# Varying a minibinder against a Virgibacillus PrcB family protein

The target was a protease complex subunit PrcB family protein from Virgibacillus, possibly a single domain of it.

Target sequence: MSDKLAFQKTKVDAAPDNVQEWIRQNRSKQQNKVFRENGKTYVVILLGQKTTGGYNVEMEQIRRAKTENGNSINLVSYSVTEPEQGSINIQVLTYPMAIAVLDGEVKGEFQFKRKKNGEK

Starting binder sequence: SSIDELIDQFIEIVENIYDIEDDEQLERLVYSFVEELLRKNGGDKGKVIPDAIKAAKKLIRALRSTEDPNRITIIIKAIKRLLEAIERLLKEQ

This is the structural model for those sequences.
Amino acid sequence: MSDKLAFQKTKVDAAPDNVQEWIRQNRSKQQNKVFRENGKTYVVILLGQKTTGGYNVEMEQIRRAKTENGNSINLVSYSVTEPEQGSINIQVLTYPMAIAVLDGEVKGEFQFKRKKNGEK
Amino acid sequence: SSIDELIDQFIEIVENIYDIEDDEQLERLVYSFVEELLRKNGGDKGKVIPDAIKAAKKLIRALRSTEDPNRITIIIKAIKRLLEAIERLLKEQ
């Protein structure tokens, strides 16, 4: 609890121009990136290109943590909703993503952990 | 219901369109949404029309809580295309 970092969810339109440009160029790929700019930190999760609706990415928590080597990191926990097999979904290309903004240029390495459904 | 899930999925995809100039993306979204409604309703265009109207009403509700001009424009374009699809369905009955 005391190691949690406060963040707010944001949309691509509200992100700085360089973040928006990077997303446009890379949204077809599954990858994550952190930007530090003008006293803020933007954490971006791209799920890559999907052929249907029904995908959602949710940033659950960002916290200070230690690696196996004892190094301090910022751990981003996120979850993904995927369409269930046999479900009815709109057949259109989508680019599921999540963007968080934190106050301050948060120091340290960011690492990402995808939670499974029901995992804490 | 699966129809309500499709409608919610449609709304969510509209909410994630960020390129105001990509009319093709929006056109494909609306077309694919109507096709999925048709498939779920066994091809019955008459049953699709109320579902498509429900989606339009949800977009109008979203519009009332939106002040960003780019979001407003995208939502209005989605409503317009959805209404055009409804008109075509009415003509084809």

Binding was never measured; every structure and outcome here was a computer prediction.

## 1. Position 36

With p.Glu36Tyr, predicted affinity fell. In binder helix 2, glutamate had rested against target Ile88 and Asn89. Tyrosine also reached target Gln91, but binder Ser32 lost its hydrogen bond to that residue's backbone and binder Leu6 lost contacts, suggesting that the ring crowded its neighbours.

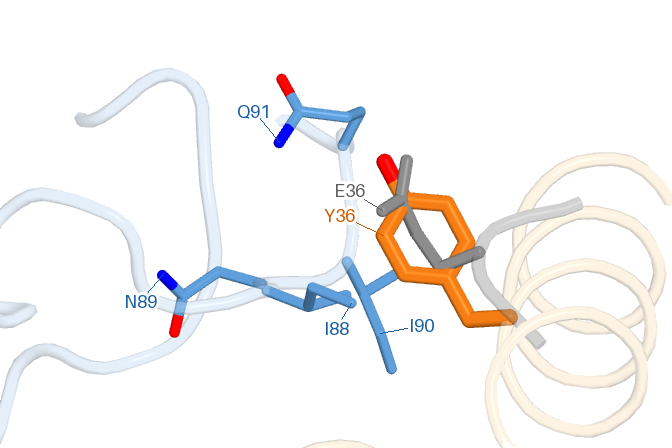
The p.Glu36Tyr change beside target Ile88 to Gln91, with the old side chain gray, the new one orange and target residues blue. Only one of the repeated predictions is pictured each time, with dashes for its possible hydrogen bonds; the text counts only contacts that most of the models share.

## 2. Position 10

The p.Phe10Ser variant ranked far worse than the starting design. The helix 1 phenylalanine had lain against target Ile90, which serine only grazed. A small polar group probably covered this hydrophobic side chain poorly, and a new salt bridge from binder Asp22 to target Arg27 did not compensate.

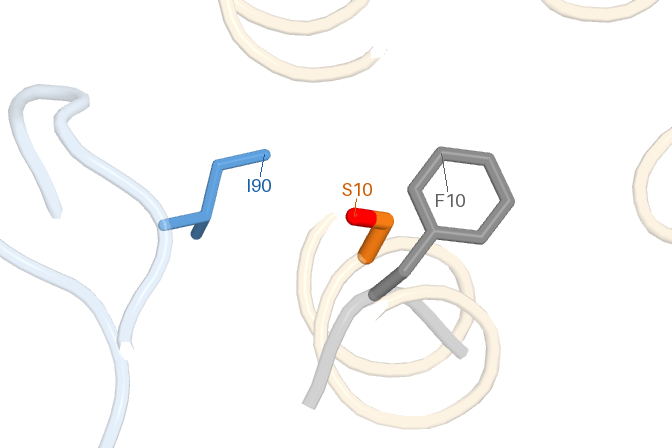
The p.Phe10Ser change near target Ile90.

## 3. Position 36

Predicted affinity rose sharply with p.Glu36Ala, which became the current lead. Alanine gave up glutamate's contacts with target Ile88 and Asn89 and met Ile90 instead, while binder Ser1 gained a hydrogen bond to target Asn89. Replacing a long, charged side chain with a methyl group probably let this target loop settle more snugly.

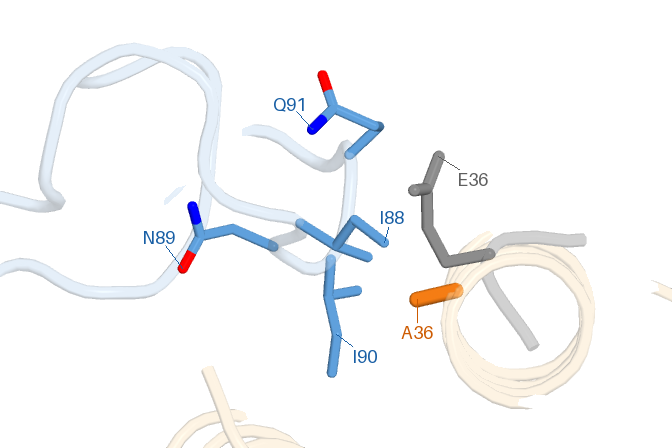
The p.Glu36Ala change with target Ile88 to Gln91.

## 4. Position 40

The p.Lys40Val change was predicted to be harmless, but it offered no gain and was not kept. Both side chains touched target Ile88 from helix 2, suggesting that this contact needed hydrocarbon surface more than charge.

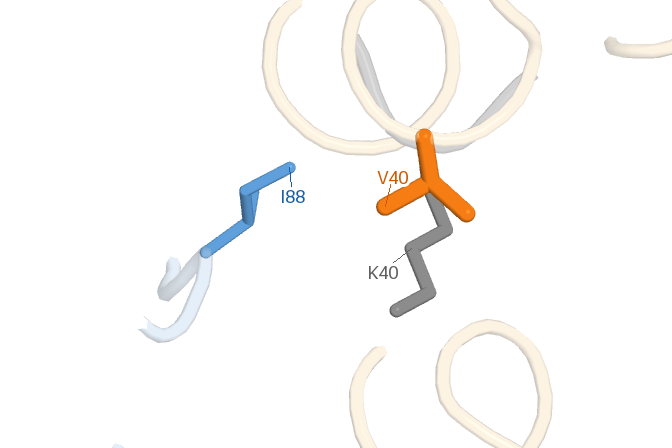
The p.Lys40Val change beside target Ile88.

## 5. Positions 18, 39 and 45

Together, p.Tyr18Thr, p.Arg39Lys and p.Lys45Pro ranked level with the current lead, which stayed. In the loop after helix 1, threonine kept tyrosine's contact with target Val12 but not Arg24. Binder Lys39 met target Ile88 as arginine had, and position 45 in helix 3 had no stable target contact either way.

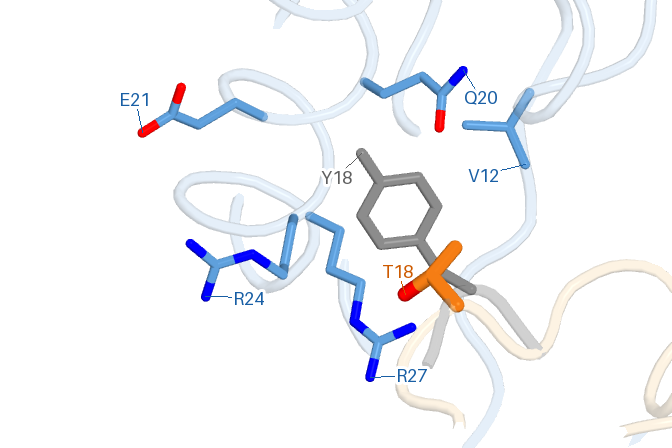
The p.Tyr18Thr change near target Val12, Arg24 and Arg27.

## 6. Position 36

The p.Ala36Met variant was a poorer predicted binder. Methionine spread across target Ile88, Asn89 and Gln91 but missed alanine's partner, Ile90, and binder Ser1 lost its hydrogen bond. Since methionine is also nonpolar, size was the likelier problem.

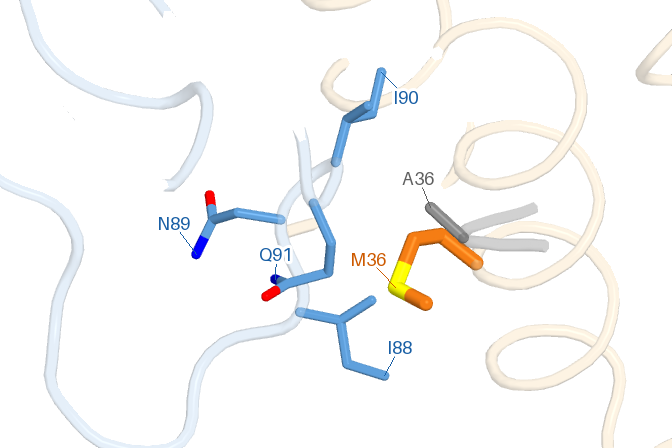
The p.Ala36Met change with target Ile88 to Gln91.

## 7. Position 90

Predicted affinity held steady with p.Leu90Ala, and the change was dropped. Neither residue at this helix 4 position engaged the target consistently, which probably explained the indifference.

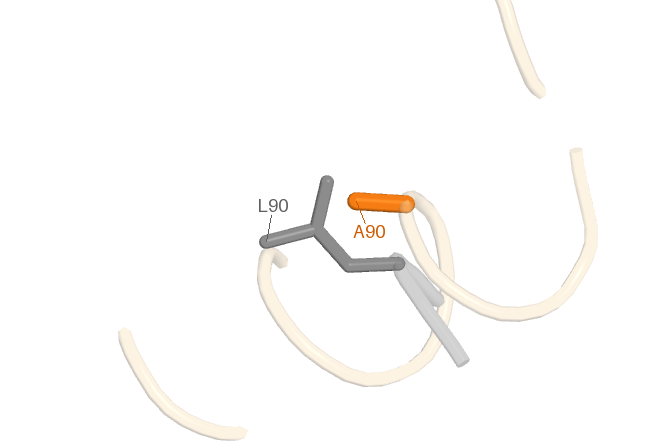
The p.Leu90Ala change, with no target residue close enough to draw.

## 8. Positions 13, 36 and 39

Combining p.Ile13Met, p.Ala36Ile and p.Arg39Lys was expected to reduce affinity greatly. In helix 1, methionine kept isoleucine's contact with target Ile90 but exchanged Val92 and Thr94 for Gly53. Binder Ile36 added bulk against target Ile88 and Asn89, while binder Lys39 lost hold of the target. Crowding at 36 was plausible, though no change was isolated.

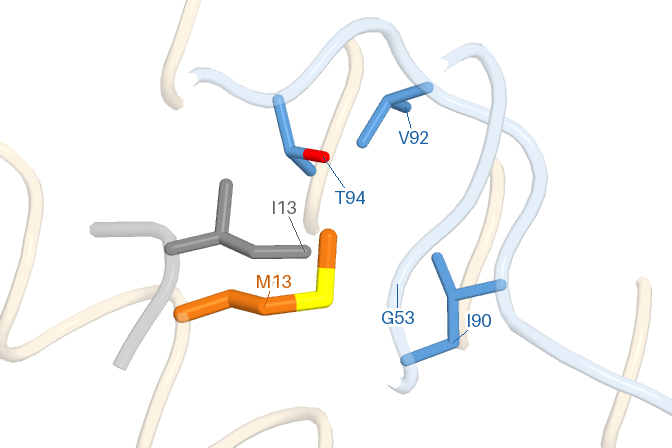
The p.Ile13Met change among target Gly53, Ile90, Val92 and Thr94.

## 9. Position 9

Predicted affinity fell steeply with p.Gln9Tyr. From helix 1, glutamine had nestled against target Gly53 and Gly54 and hydrogen-bonded to Asn89 and the Ile90 backbone. With tyrosine, the binder could not be placed reliably; a rigid ring presumably could not reproduce the amide's fit.

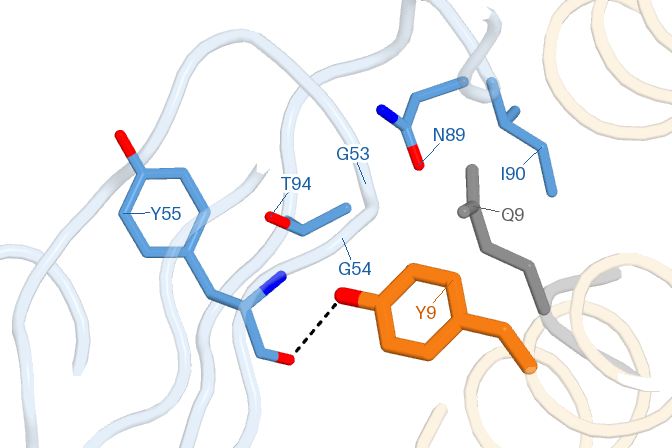
The p.Gln9Tyr change near target Gly53, Gly54, Asn89 and Ile90.

## 10. Positions 6, 18 and 29

The variant carrying p.Leu6Ser, p.Tyr18Thr and p.Leu29Phe ranked far worse, and its position on the target was uncertain. Binder Leu6 in helix 1 had covered target Ile88 and Asn89, and binder Leu29 in helix 2 had met target Val92. Because Thr18 had been tolerated in variant 5, the leucine replacements were the likelier causes.

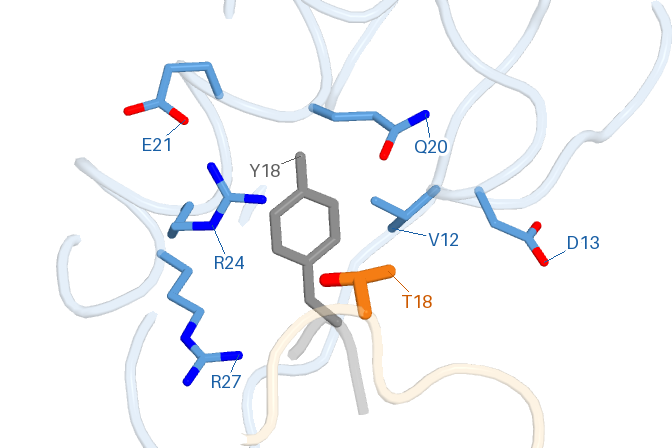
The p.Tyr18Thr change, overlaid on the earlier design's pose, near target Val12, Arg24 and Arg27.

## 11. Positions 10, 33 and 40

With p.Phe10Glu, p.Phe33Tyr and p.Lys40Arg came a large fall in predicted affinity and no dependable binding arrangement. In the current lead, binder Phe33 in helix 2 had touched target Ile90, with binder Phe10 just brushing it. Adding a charge and a hydroxyl there may have spoiled a hydrophobic patch, though the effect of Arg40 could not be separated.

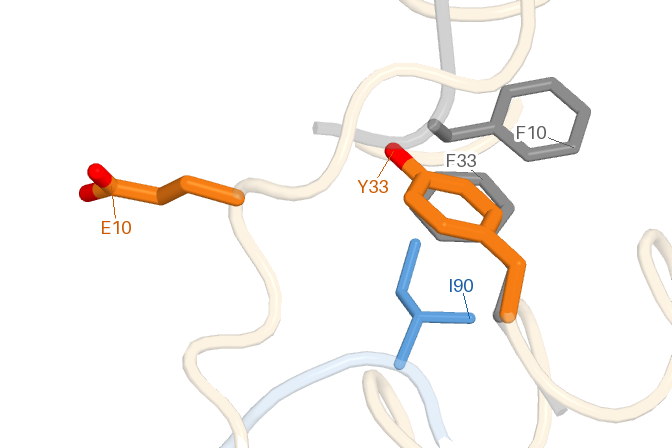
The p.Phe10Glu and p.Phe33Tyr changes, overlaid on the earlier design's pose, by target Ile90.

## 12. Position 36

The p.Ala36Gln change was predicted to be harmful. Like the original glutamate, glutamine contacted target Ile88 and Asn89 rather than Ile90, and binder Ser1 lost its hydrogen bond. An uncharged side chain of glutamate's length thus fell short of alanine, again pointing to limited room.

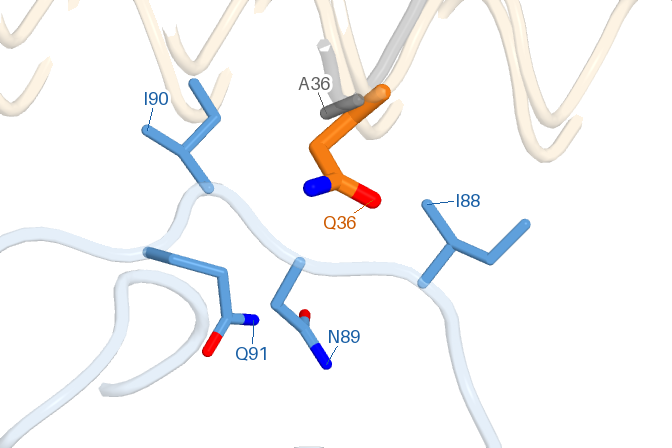
The p.Ala36Gln change with target Ile88 to Gln91.

## 13. Position 9

The p.Gln9Lys variant was a much poorer predicted binder. Lysine still hydrogen-bonded to target Asn89, but lost the bond to the Ile90 backbone and the close fit against Gly53 and Gly54. An amide can both donate and accept hydrogen bonds, whereas lysine's amine only donates, which may have mattered here.

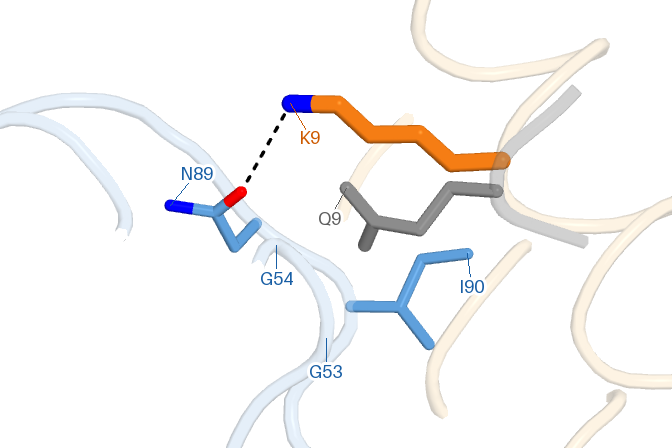
The p.Gln9Lys change near target Gly53, Gly54, Asn89 and Ile90.

## 14. Positions 13, 18 and 71

The combination of p.Ile13Val, p.Tyr18Phe and p.Arg71Tyr left predicted affinity about the same and was set aside. Binder Val13 kept only target Val92, whereas binder Phe18 extended its reach to target Gln20, Ile23 and Arg27. In helix 4, Tyr71 touched target Asp13 without arginine's salt bridge. Gains and losses may have cancelled.

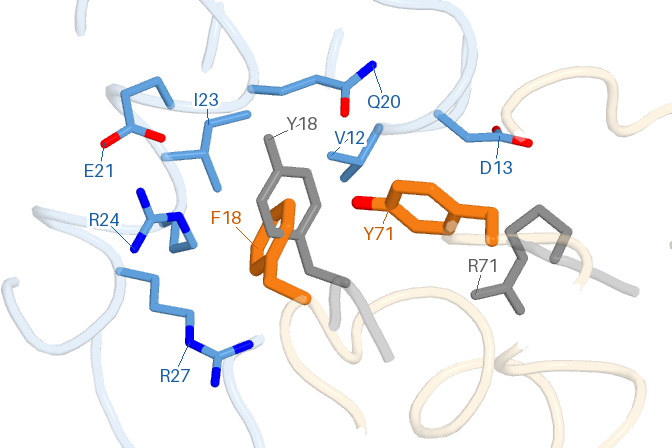
The p.Tyr18Phe and p.Arg71Tyr changes near target Val12, Asp13, Arg24 and Arg27.

## 15. Positions 6, 9 and 29

Together, p.Leu6Val, p.Gln9His and p.Leu29Ile ranked far worse. Binder His9 retained only a contact with target Gly54 and none of glutamine's hydrogen bonds. Binder Val6 shifted from target Ile88 and Asn89 to Ile90, while binder Ile29 stayed on target Val92. Earlier results made position 9 the main suspect, without proving it.

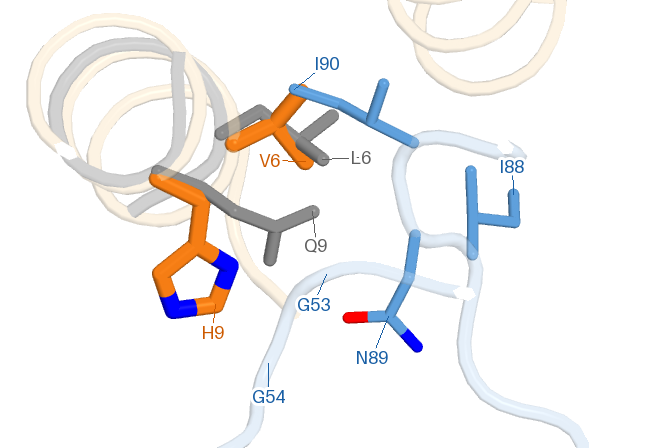
The p.Gln9His and p.Leu6Val changes near target Gly53, Gly54 and Ile88 to Ile90.

## 16. Positions 6, 13 and 29

Introducing p.Leu6Arg, p.Ile13Val and p.Leu29Arg was expected to reduce affinity severely, and no trustworthy complex emerged. Val13 had been tolerated in variant 14, so the likelier trouble was placing charged arginines where leucines had covered target Ile88 and Val92.

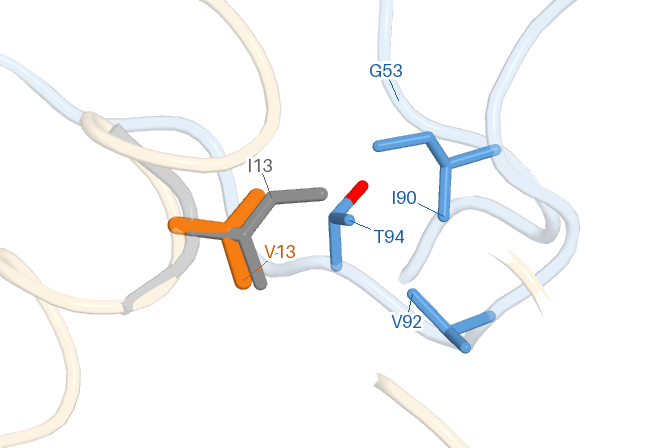
The p.Ile13Val change, overlaid on the earlier design's pose, near target Ile90, Val92 and Thr94.

## 17. Positions 15, 18 and 71

With p.Glu15Gln, p.Tyr18Thr and p.Arg71Met, predicted affinity rose, and all three were carried forward as the current lead. Binder Gln15 in helix 1 and Met71 replaced salt bridges to target Lys11 and Asp13, respectively, with simple contact. Binder Thr18 left target Val12 but hydrogen-bonded to Arg24, through the backbone, and to Arg27. Binder Asn16 also gained contact with target Met97. The new hydrogen bonds may have helped, but Thr18 had not formed them in variant 5, and no single change could be credited.

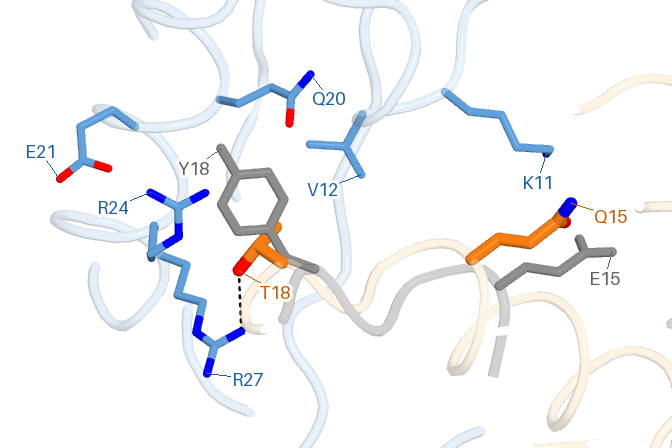
The p.Tyr18Thr and p.Glu15Gln changes near target Lys11, Val12, Arg24 and Arg27.

## 18. Position 72

The p.Ile72Arg variant ranked alongside the current lead and was not adopted. This helix 4 position had no lasting target contact before or after, so the new charge probably had little to act on.

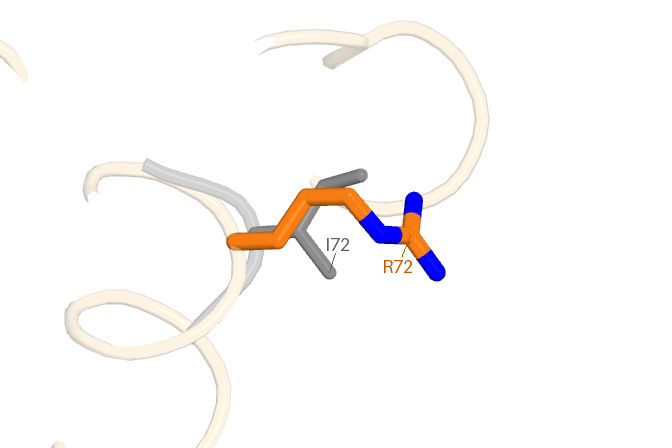
The p.Ile72Arg change, with no target residue within drawing range.

## 19. Position 4

The p.Asp4Glu change was predicted to be neutral and was not retained. Neither acidic side chain in helix 1 held on to the target. Elsewhere, binder Ser1 gained a backbone hydrogen bond to target Ile88 and binder Ile13 lost touch with target Ile90, with no net effect.

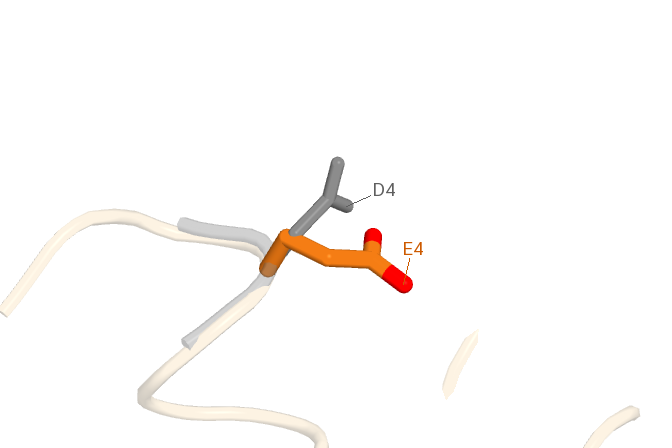
The p.Asp4Glu change, with no target residue near enough to show.

## What the predictions favored

The best design was variant 17, carrying p.Glu15Gln, p.Tyr18Thr, p.Glu36Ala and p.Arg71Met. It ranked far better than the start, and its interface was modelled with confidence.

Final binder sequence: SSIDELIDQFIEIVQNITDIEDDEQLERLVYSFVEALLRKNGGDKGKVIPDAIKAAKKLIRALRSTEDPNMITIIIKAIKRLLEAIERLLKEQ

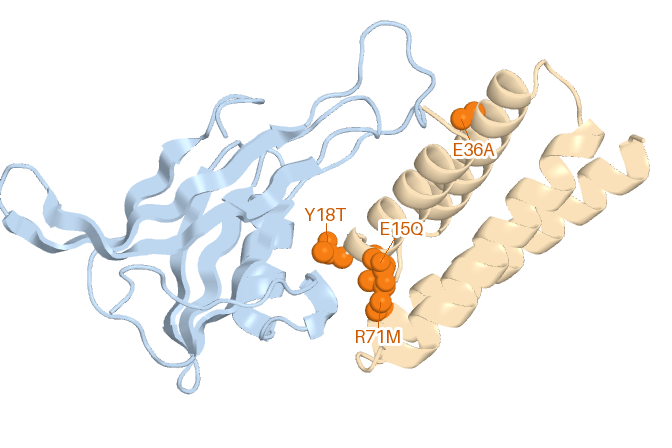
The final complex, with the target pale blue, the binder pale orange and side chains differing from the start as orange spheres.

The predictions favored a close fit to the target loop from Ile88 to Val92. Binder Gln9 supplied a hydrogen-bonding amide that neither tyrosine nor lysine could replace, and position 36 did best with small alanine. Hydrophobic side chains were favored nearby: Phe10 on the evidence of a single change, and Leu6, Ile13, Leu29 and Phe33 only on that of combined changes and contacts.

The patch around target Lys11, Asp13, Arg24 and Arg27 was more permissive. Uncharged Gln15, Thr18 and Met71 suited it as a set, with no apparent need for salt bridges. The changes tried at binder positions 4, 40, 72 and 90 mattered little on their own.

The predictions argued against bulk at 36, replacing Gln9, and polar or charged substitutes for the hydrophobic residues facing target Ile88, Ile90 and Val92.